The target is the virulence regulon transcriptional activator VirF, from Pasteurellaceae.

Target sequence: MPIRLNFAEKNTIIQRHKLKIDKSYFTQPTVIWVRRGRKILRWINGEKIIQAGEMVMLAGNQRFDVINEPDELGVYQADWLSIDNAVIERFFGLLSEPKPFESLFHLPVHSFMQQAFSIVSKALSSDEIPDRVVEIRLWELLAWLSEQGGVFNPFSTPSLKCQISKKISENFEYHWKIGDIAKSLNTSEATLRRHLAAEKTSFREVLTTVRMMRALNLLQLTQRPISQIAYEVGYESHSRFSVKFKQYFGCSPLEVRQSSAV

Starting minibinder: SKEYERRLRAIKKDYREDKRLIRQVRRDTMRELREALRSGDLSREGEKQARDLIEELEDPRSGLPEAREDFEDRLLDLEAAEEERRQ

Backbone model:
Amino acid sequence: MPIRLNFAEKNTIIQRHKLKIDKSYFTQPTVIWVRRGRKILRWINGEKIIQAGEMVMLAGNQRFDVINEPDELGVYQADWLSIDNAVIERFFGLLSEPKPFESLFHLPVHSFMQQAFSIVSKALSSDEIPDRVVEIRLWELLAWLSEQGGVFNPFSTPSLKCQISKKISENFEYHWKIGDIAKSLNTSEATLRRHLAAEKTSFREVLTTVRMMRALNLLQLTQRPISQIAYEVGYESHSRFSVKFKQYFGCSPLEVRQSSAV
Amino acid sequence: SKEYERRLRAIKKDYREDKRLIRQVRRDTMRELREALRSGDLSREGEKQARDLIEELEDPRSGLPEAREDFEDRLLDLEAAEEERRQ
């Protein structure tokens, strides 16, 4: 998996069967380029359809129901790029009168944007390219997006949900308890529970979201056995993992794996 | 309160359903893995993974301790939400 610390991660998703995945959570700012088929994003008051040859920008901390539909030849394909917020912050500082979008921004792709996306993707895969050059190439892509009106908002007060999500992501296999988080935040468990309740969530819900999203990514991007994925995201039991996954996403881990099979 | 009692009943119902589903997934998965082993369609690595998973699933309590921990944690969250409401 091409990843550069403090910059970005790129991935390609290929599916050969239509699949609906509920409650997909996008932690980081993400650019998705739909190459084949189409992507449908749904939320409580809306729907957006992204056709082949188009891009969508998703703000961080966003949740959508997702439907990926194959084309007439039976293939859905998208390239996506998750960008570290620090890169977004530094780029934003170069803009004079930015108007960032709130949740998503949908746009067509022209040849210069395609080239910029490809150049970034290659830079993320290479250890011969200096970090400064990688960031400049990311900024070029961001500049093209901004010319079309697509500007990520780097300013958000970190919620407890986001802080906890980042901590859990440092080690997915660890048996996280609310006490571990409370200790790292210099507070009590009771106080942490109250603050999360004020955000209308809970530690359990945050942990489940982080684990389920990691599991979904591993199912889509790797061929690891489902039972191994369950362990890697912190479950001791395939049965508990499978039930939780289906309750969360509306589909089973096997259905996700099979949608990617040839 | 009425809201507290409604949420408590929902948490208990979800826990009973979680247990039922865990037991069902365990039985169904074991059946499917045993059939796959009988058919001979698995690679050598796939057969090992299937046997390892069957061994886990033969414990009838597989997954139930984790469901109980979730249930107990949801009860603590309900108490925290009730305390926040009383502010």

All structures and binding changes described here are computer predictions, not laboratory measurements.

## Variant 1: position 36

Q: Binder Ala36, in helix 1, has no steady contact with the target. Would you expect changing alanine 36 to leucine to destabilise the complex?

A: Yes, the complex is predicted to be less stable, so the starting design remains the current lead. The variant cannot be placed reliably on the target, and the contacts do not explain why.

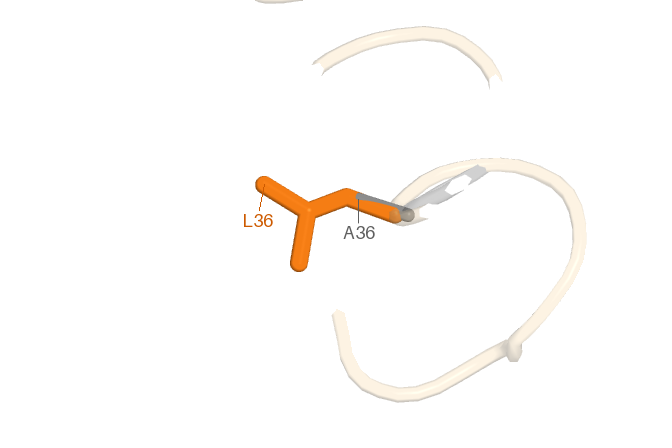
Alanine 36 to leucine is overlaid on the earlier pose, with the old side chain gray and the new one orange; target residues, blue in these close-ups, are too distant to appear. Each close-up shows one of several predicted models, with close polar atoms joined by dashes; the text follows the consensus of the predictions, so the two can differ.

## Variant 2: position 63

Q: Binder Gly63, in a loop, hydrogen-bonds through its backbone to target Ser237. Is glycine 63 to aspartate an improvement or a regression?

A: A predicted regression, and the substitution is dropped. The binding position becomes uncertain. Glycine allows backbone shapes that other residues resist, and this loop may need one to reach Ser237.

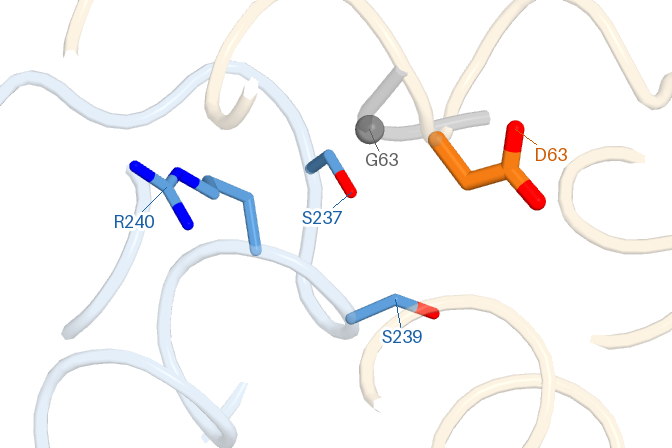
Glycine 63 to aspartate is overlaid on the earlier pose beside target Ser237, Ser239 and Arg240.

## Variant 3: positions 26, 76 and 81

Q: Binder Arg26 (helix 1) grazes target Ser239, while in helix 3 Leu76 rests on target Arg193 and Ala81 brushes target Ala197. With arginine 26 to glutamate, leucine 76 to phenylalanine and alanine 81 to leucine, is binding tighter or looser?

A: Looser, by prediction, so the lead stands. No dependable pose emerges, and the effects of the charge reversal and the larger side chains cannot be separated.

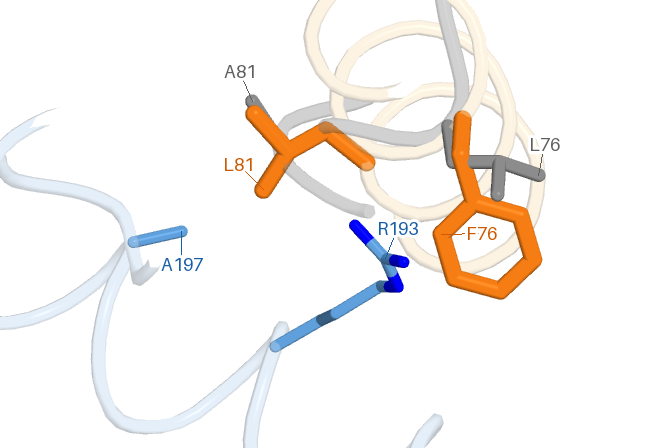
Alanine 81 to leucine and leucine 76 to phenylalanine are overlaid on the earlier pose near target Arg193 and Ala197.

## Variant 4: positions 22, 26 and 66

Q: Binder Ile22 (helix 1) lies against target Arg240 and Val243, and binder Arg26 skims Ser239. Binder Glu66 (helix 3) touches target Arg240 and Glu236, hydrogen-bonding to the latter's backbone despite their like charges. Would isoleucine 22 to methionine, arginine 26 to glutamine and glutamate 66 to isoleucine be a gain or a loss?

A: A predicted loss, and none is kept. The pose is unresolved. Removing an acid beside Arg240 could contribute, but no substitution is isolated.

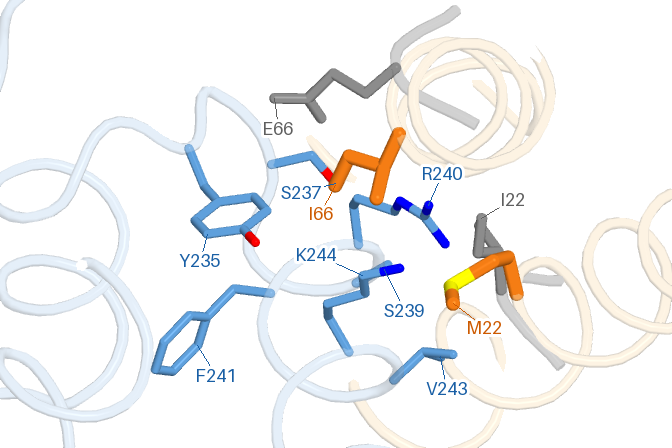
Glutamate 66 to isoleucine and isoleucine 22 to methionine are overlaid on the earlier pose near target Ser237, Arg240 and Val243.

## Variant 5: position 66

Q: Binder Glu66 sits against target Glu236 and Arg240. What is the effect of glutamate 66 to asparagine alone?

A: Negative, in the prediction, so glutamate stays. The variant has no trustworthy placement. A neutral amide should relieve repulsion from Glu236, but the attraction it gives up to Arg240 may matter more.

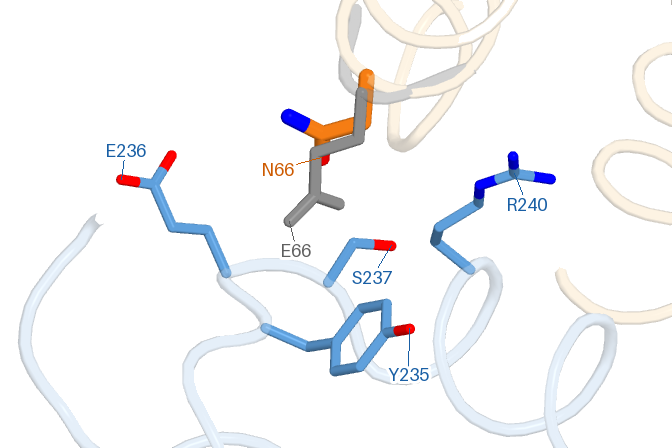
Glutamate 66 to asparagine is shown with target Tyr235, Glu236, Ser237 and Arg240.

## Variant 6: position 66

Q: Binder Glu66 also has its hydrogen bond to the target's Glu236 backbone. Would a variant with glutamate 66 to proline outcompete the current lead?

A: No, it is predicted to lose by a wide margin. Its position on the target is again unclear. Proline removes the charge and lacks a backbone NH, so it may also distort helix 3.

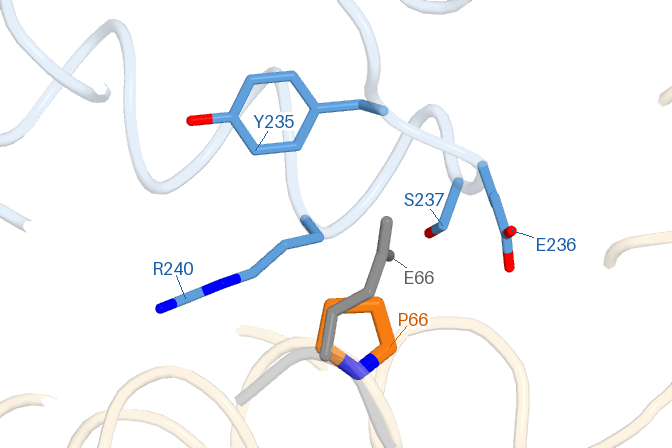
Glutamate 66 to proline is overlaid on the earlier pose near target Glu236, Ser237 and Arg240.

## Variant 7: positions 18, 73 and 81

Q: Binder Asp18 (helix 1) forms a salt bridge with target Arg240 and a hydrogen bond with Gln247. Binder Asp73 (helix 3) pairs with target Arg193, and Ala81 grazes Ala197. Would aspartate 18 to asparagine, aspartate 73 to glutamate and alanine 81 to glycine destabilise the complex?

A: Yes, severely, according to the prediction, and all are discarded. No reliable pose remains. The lost charge, the longer acid or the helix-loosening glycine could each be responsible.

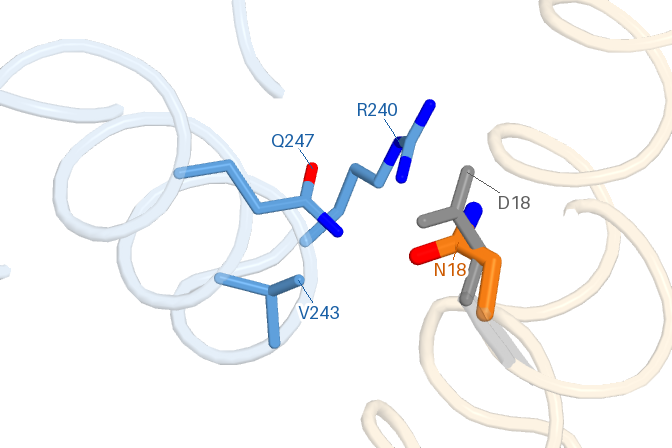
Aspartate 18 to asparagine is overlaid on the earlier pose beside target Arg240, Val243 and Gln247.

## Variant 8: position 26

Q: Binder Arg26 only just reaches target Ser239. Is arginine 26 to methionine, by itself, an improvement or a regression?

A: A computed regression, so arginine stays. Met26 finds no lasting contact. Binder Asp77 gains a salt bridge with target Arg204, while binder Glu56 leaves target Ser237. Arg26 may help position its neighbours, though the contacts give no clear cause.

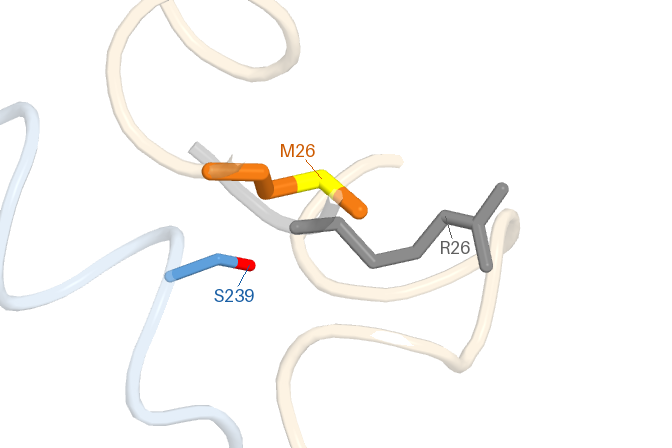
Arginine 26 to methionine is shown with target Ser239.

## Variant 9: positions 66, 80 and 84

Q: Binder Glu66 lies by target Glu236 and Arg240, Ala80 (helix 3) touches target Arg193, and Glu84, in the tail, brushes target Arg194 and Ala198. With glutamate 66 to aspartate, alanine 80 to phenylalanine and glutamate 84 to proline, is binding tighter or looser?

A: Tighter, by prediction, and this variant becomes the current lead. Asp66 leaves Glu236 and forms a salt bridge with Arg240. Phe80 covers target Ala190 and Arg193, while Pro84 makes no steady contact. Elsewhere, binder Leu53 reaches target Ser227, and Asp73 replaces binder Asp70 against target Arg204, whose repulsion with binder Arg74 disappears.

The shorter acid plausibly keeps the useful charge while avoiding Glu236, and an aromatic ring suits an arginine's long side chain. Neither can take sole credit.

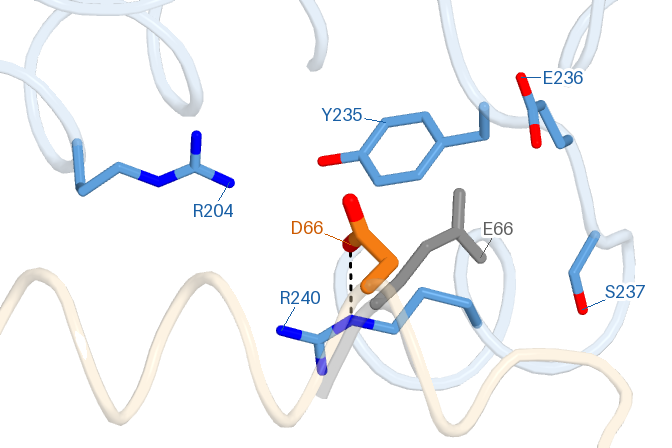
Glutamate 66 to aspartate is shown with target Arg204, Glu236, Ser237 and Arg240.

## Variant 10: position 69

Q: Binder Glu69, in helix 3, hydrogen-bonds to target His175. Would glutamate 69 to lysine be a gain or a loss?

A: A large predicted loss, leaving the lead unchanged. The binder no longer docks convincingly. Target Lys177 and Arg204 are nearby and would probably repel another positive charge.

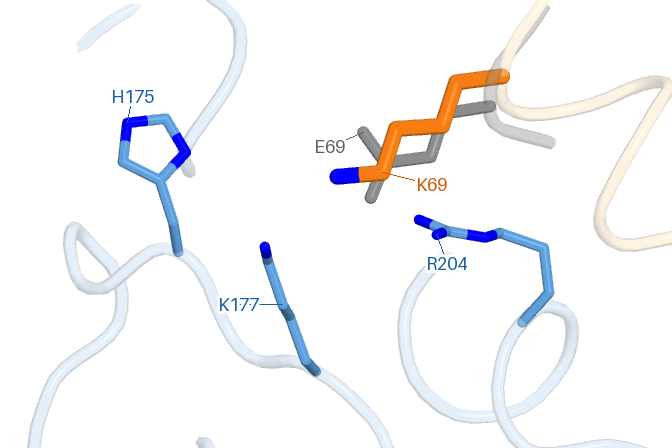
Glutamate 69 to lysine is shown with target His175, Lys177 and Arg204.

## Variant 11: position 25

Q: Binder Val25, in helix 1, nestles against target Ser239 and Val243. What is the effect of valine 25 to aspartate?

A: Negative, and strongly so in the prediction, so valine stays. Asp25 hydrogen-bonds to target Ser239 and Ser242 and still touches Val243, but binder Leu53 leaves Ser227 and Asp66 loses its salt bridge with Arg240. The new hydrogen bonds probably cannot repay the cost of taking a charge out of water and setting it against a valine.

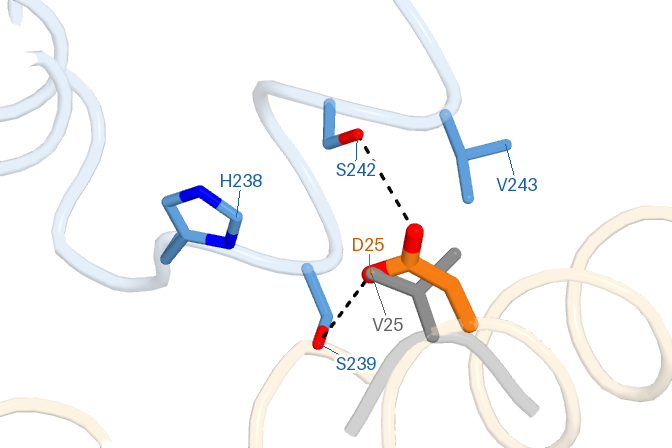
Valine 25 to aspartate is shown with target His238, Ser239, Ser242 and Val243.

## Variant 12: positions 22, 76 and 77

Q: Binder Ile22 contacts target Arg240 and Val243. In helix 3, Leu76 leans on target Arg193 and Asp77 forms a salt bridge with it. Would isoleucine 22 to valine, leucine 76 to phenylalanine and aspartate 77 to isoleucine outcompete the current lead?

A: No, the variant is expected to fall far behind. The binder shifts, leaving Val22 in faint contact with target Val243 and Gln247. Phe76 meets target Arg193 and Ala197, and Ile77 meets Lys200 and Thr201. Binder Asp18 loses its bonds to Arg240 and Gln247. The added hydrophobic contact may not compensate for the missing salt bridges, though the blame cannot be divided.

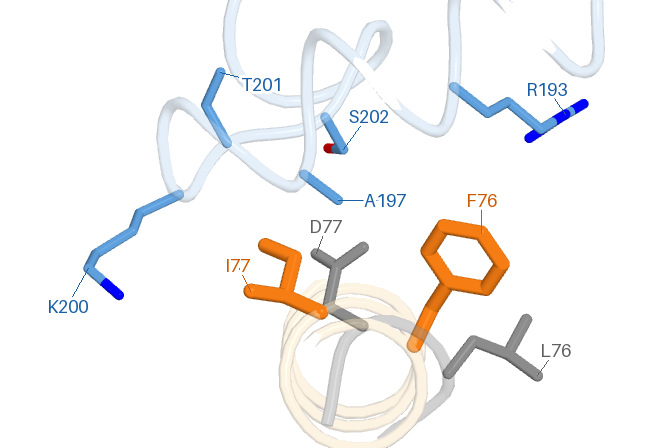
Aspartate 77 to isoleucine and leucine 76 to phenylalanine appear near target Arg193, Ala197, Lys200 and Thr201, with the old binder overlaid on the new pose.

## Variant 13: position 21

Q: Binder Leu21, in helix 1, rests against target Val243. Would you expect leucine 21 to asparagine to destabilise the complex?

A: No, the complex is predicted to be more stable, and this is the new lead. Asn21 hydrogen-bonds to target Gln247 and the pose shifts. Binder Val25 trades target Ser239 for Lys246, and binder Gln49 bonds to the backbone of target Ser227.

There are costs: binder Asp18 and Ile22 lose their hold on Arg240, and binder Glu32 approaches the like-charged target Glu255. The amide pairing with Gln247 may favor a better overall seating.

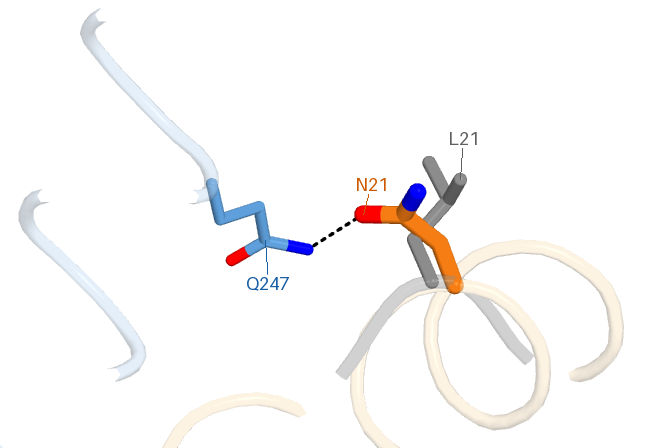
Leucine 21 to asparagine appears beside target Gln247, with the old binder overlaid on the new pose.

## Variant 14: position 36

Q: Binder Ala36 now lightly touches target Leu254. Is alanine 36 to isoleucine an improvement or a regression?

A: A predicted regression, so alanine stays. Ile36 does press against Leu254, but binder Gln49 loses its bond to the Ser227 backbone. Since leucine also fared worse here, extra bulk may disturb how the binder's helices sit.

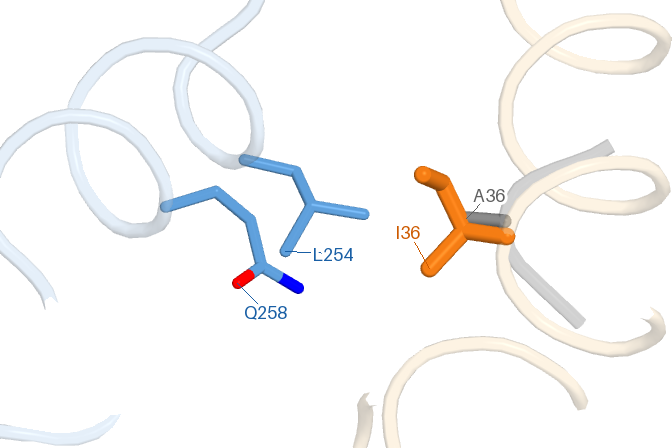
Alanine 36 to isoleucine is shown with target Leu254 and Gln258.

## Variant 15: positions 33, 73 and 77

Q: Binder Leu33 (helix 1) grazes target Leu254. Binder Asp73 and Asp77 form salt bridges with target Arg193, and Asp73 also touches Arg204. With leucine 33 to asparagine, aspartate 73 to threonine and aspartate 77 to tyrosine, is binding tighter or looser?

A: Much looser, by prediction, and the lead holds. Asn33 still skims Leu254, Thr73 hydrogen-bonds to Arg204, and Tyr77 only brushes target Arg193 and Thr201. Binder Leu76 also leaves Arg193. Stripping that arginine of its acidic partners is a likely cause, though not one tested alone.

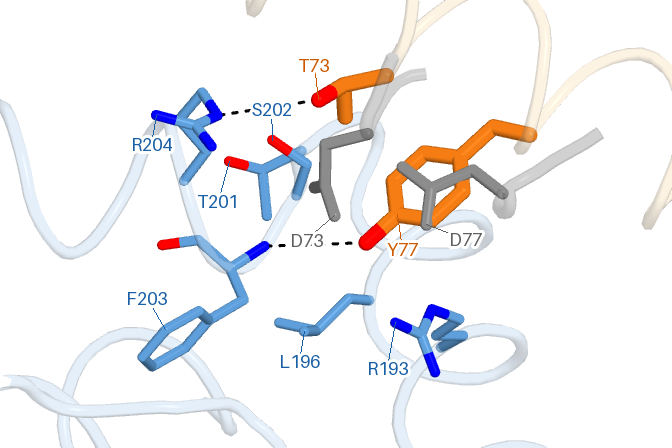
Aspartate 77 to tyrosine and aspartate 73 to threonine are shown with target Arg193, Thr201 and Arg204.

## Variant 16: position 57

Q: Binder Leu57, in helix 2, sits against target Ser239. Would leucine 57 to tyrosine be a gain or a loss?

A: A heavy predicted loss, so leucine stays. Tyr57 touches target His238 and Ser239, hydrogen-bonding to the former and to the latter's backbone. The pose shifts: binder Asp18 regains Arg240, but Asn21 loses Gln247 and Val25 loses Lys246. The larger ring seems to push the binder out of its better seating.

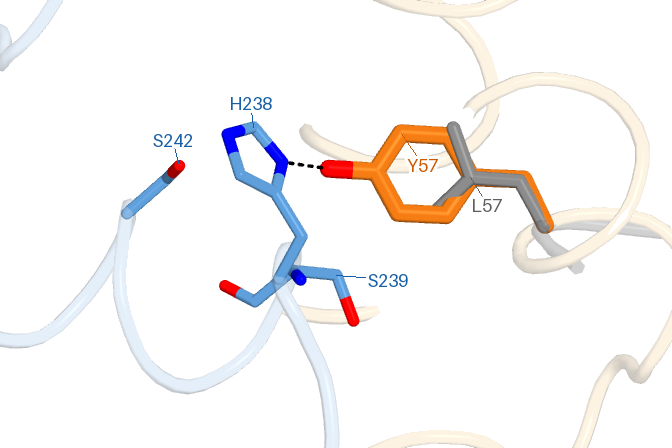
Leucine 57 to tyrosine appears near target His238, Ser239 and Ser242, with the old binder overlaid on the new pose.

## Variant 17: positions 53, 69 and 77

Q: Binder Leu53 (helix 2) fits against target His238, Ser239 and Ser242. Binder Glu69 now pairs with target Arg204, and Asp77 with Arg193. What is the effect of leucine 53 to valine, glutamate 69 to lysine and aspartate 77 to glutamate?

A: Negative, by a large predicted margin, and none is kept. No credible pose is found. Lys69 did badly alone in variant 10 and is the main suspect, but the other substitutions may contribute.

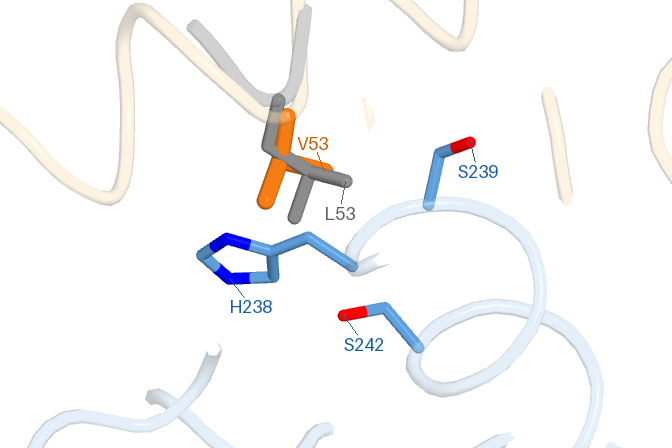
Leucine 53 to valine is shown with target His238, Ser239 and Ser242.

## The resulting design

The best design is variant 13, which carries leucine 21 to asparagine, glutamate 66 to aspartate, alanine 80 to phenylalanine and glutamate 84 to proline. It is predicted to bind far better than the starting design, with a confidently modelled interface.

Final sequence: SKEYERRLRAIKKDYREDKRNIRQVRRDTMRELREALRSGDLSREGEKQARDLIEELEDPRSGLPDAREDFEDRLLDLEFAEEPRRQ

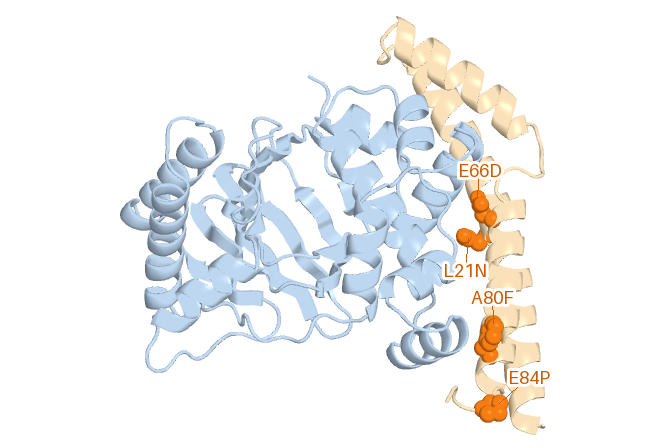
The final complex shows the target in pale blue and the binder in pale orange, with side chains that differ from the start as orange spheres.

## What VirF wants from a binder

The predictions favor an acidic helix 3 facing the target's basic residues. Binder Asp66 pairs with Arg240, Glu69 with Arg204, Asp70 with Arg204 and Lys244, and Asp73 and Asp77 with Arg193. Hydrophobic side chains complete this patch, with binder Leu76 on Arg193 and Phe80 on Ala190 and Arg193.

Helices 1 and 2 are favored with modestly sized nonpolar residues flanked by hydrogen-bonding ones. Binder Val25 lies on target Val243, and Leu53 and Leu57 lie around Ser239. Binder Asp18 and Asn21 bond to target Gln247, Gln49 to Ser227, and Glu56 to Ser239.

On the binder, the predictions argue against a positive charge at 69, a neutral residue at 66, aspartate at 25 or 63, methionine at 26, and added bulk at 36 or 57. Replacing the aspartates at 73 and 77 also fares badly, though only in combinations. A new local contact is worth having only if the rest of the interface stays well seated.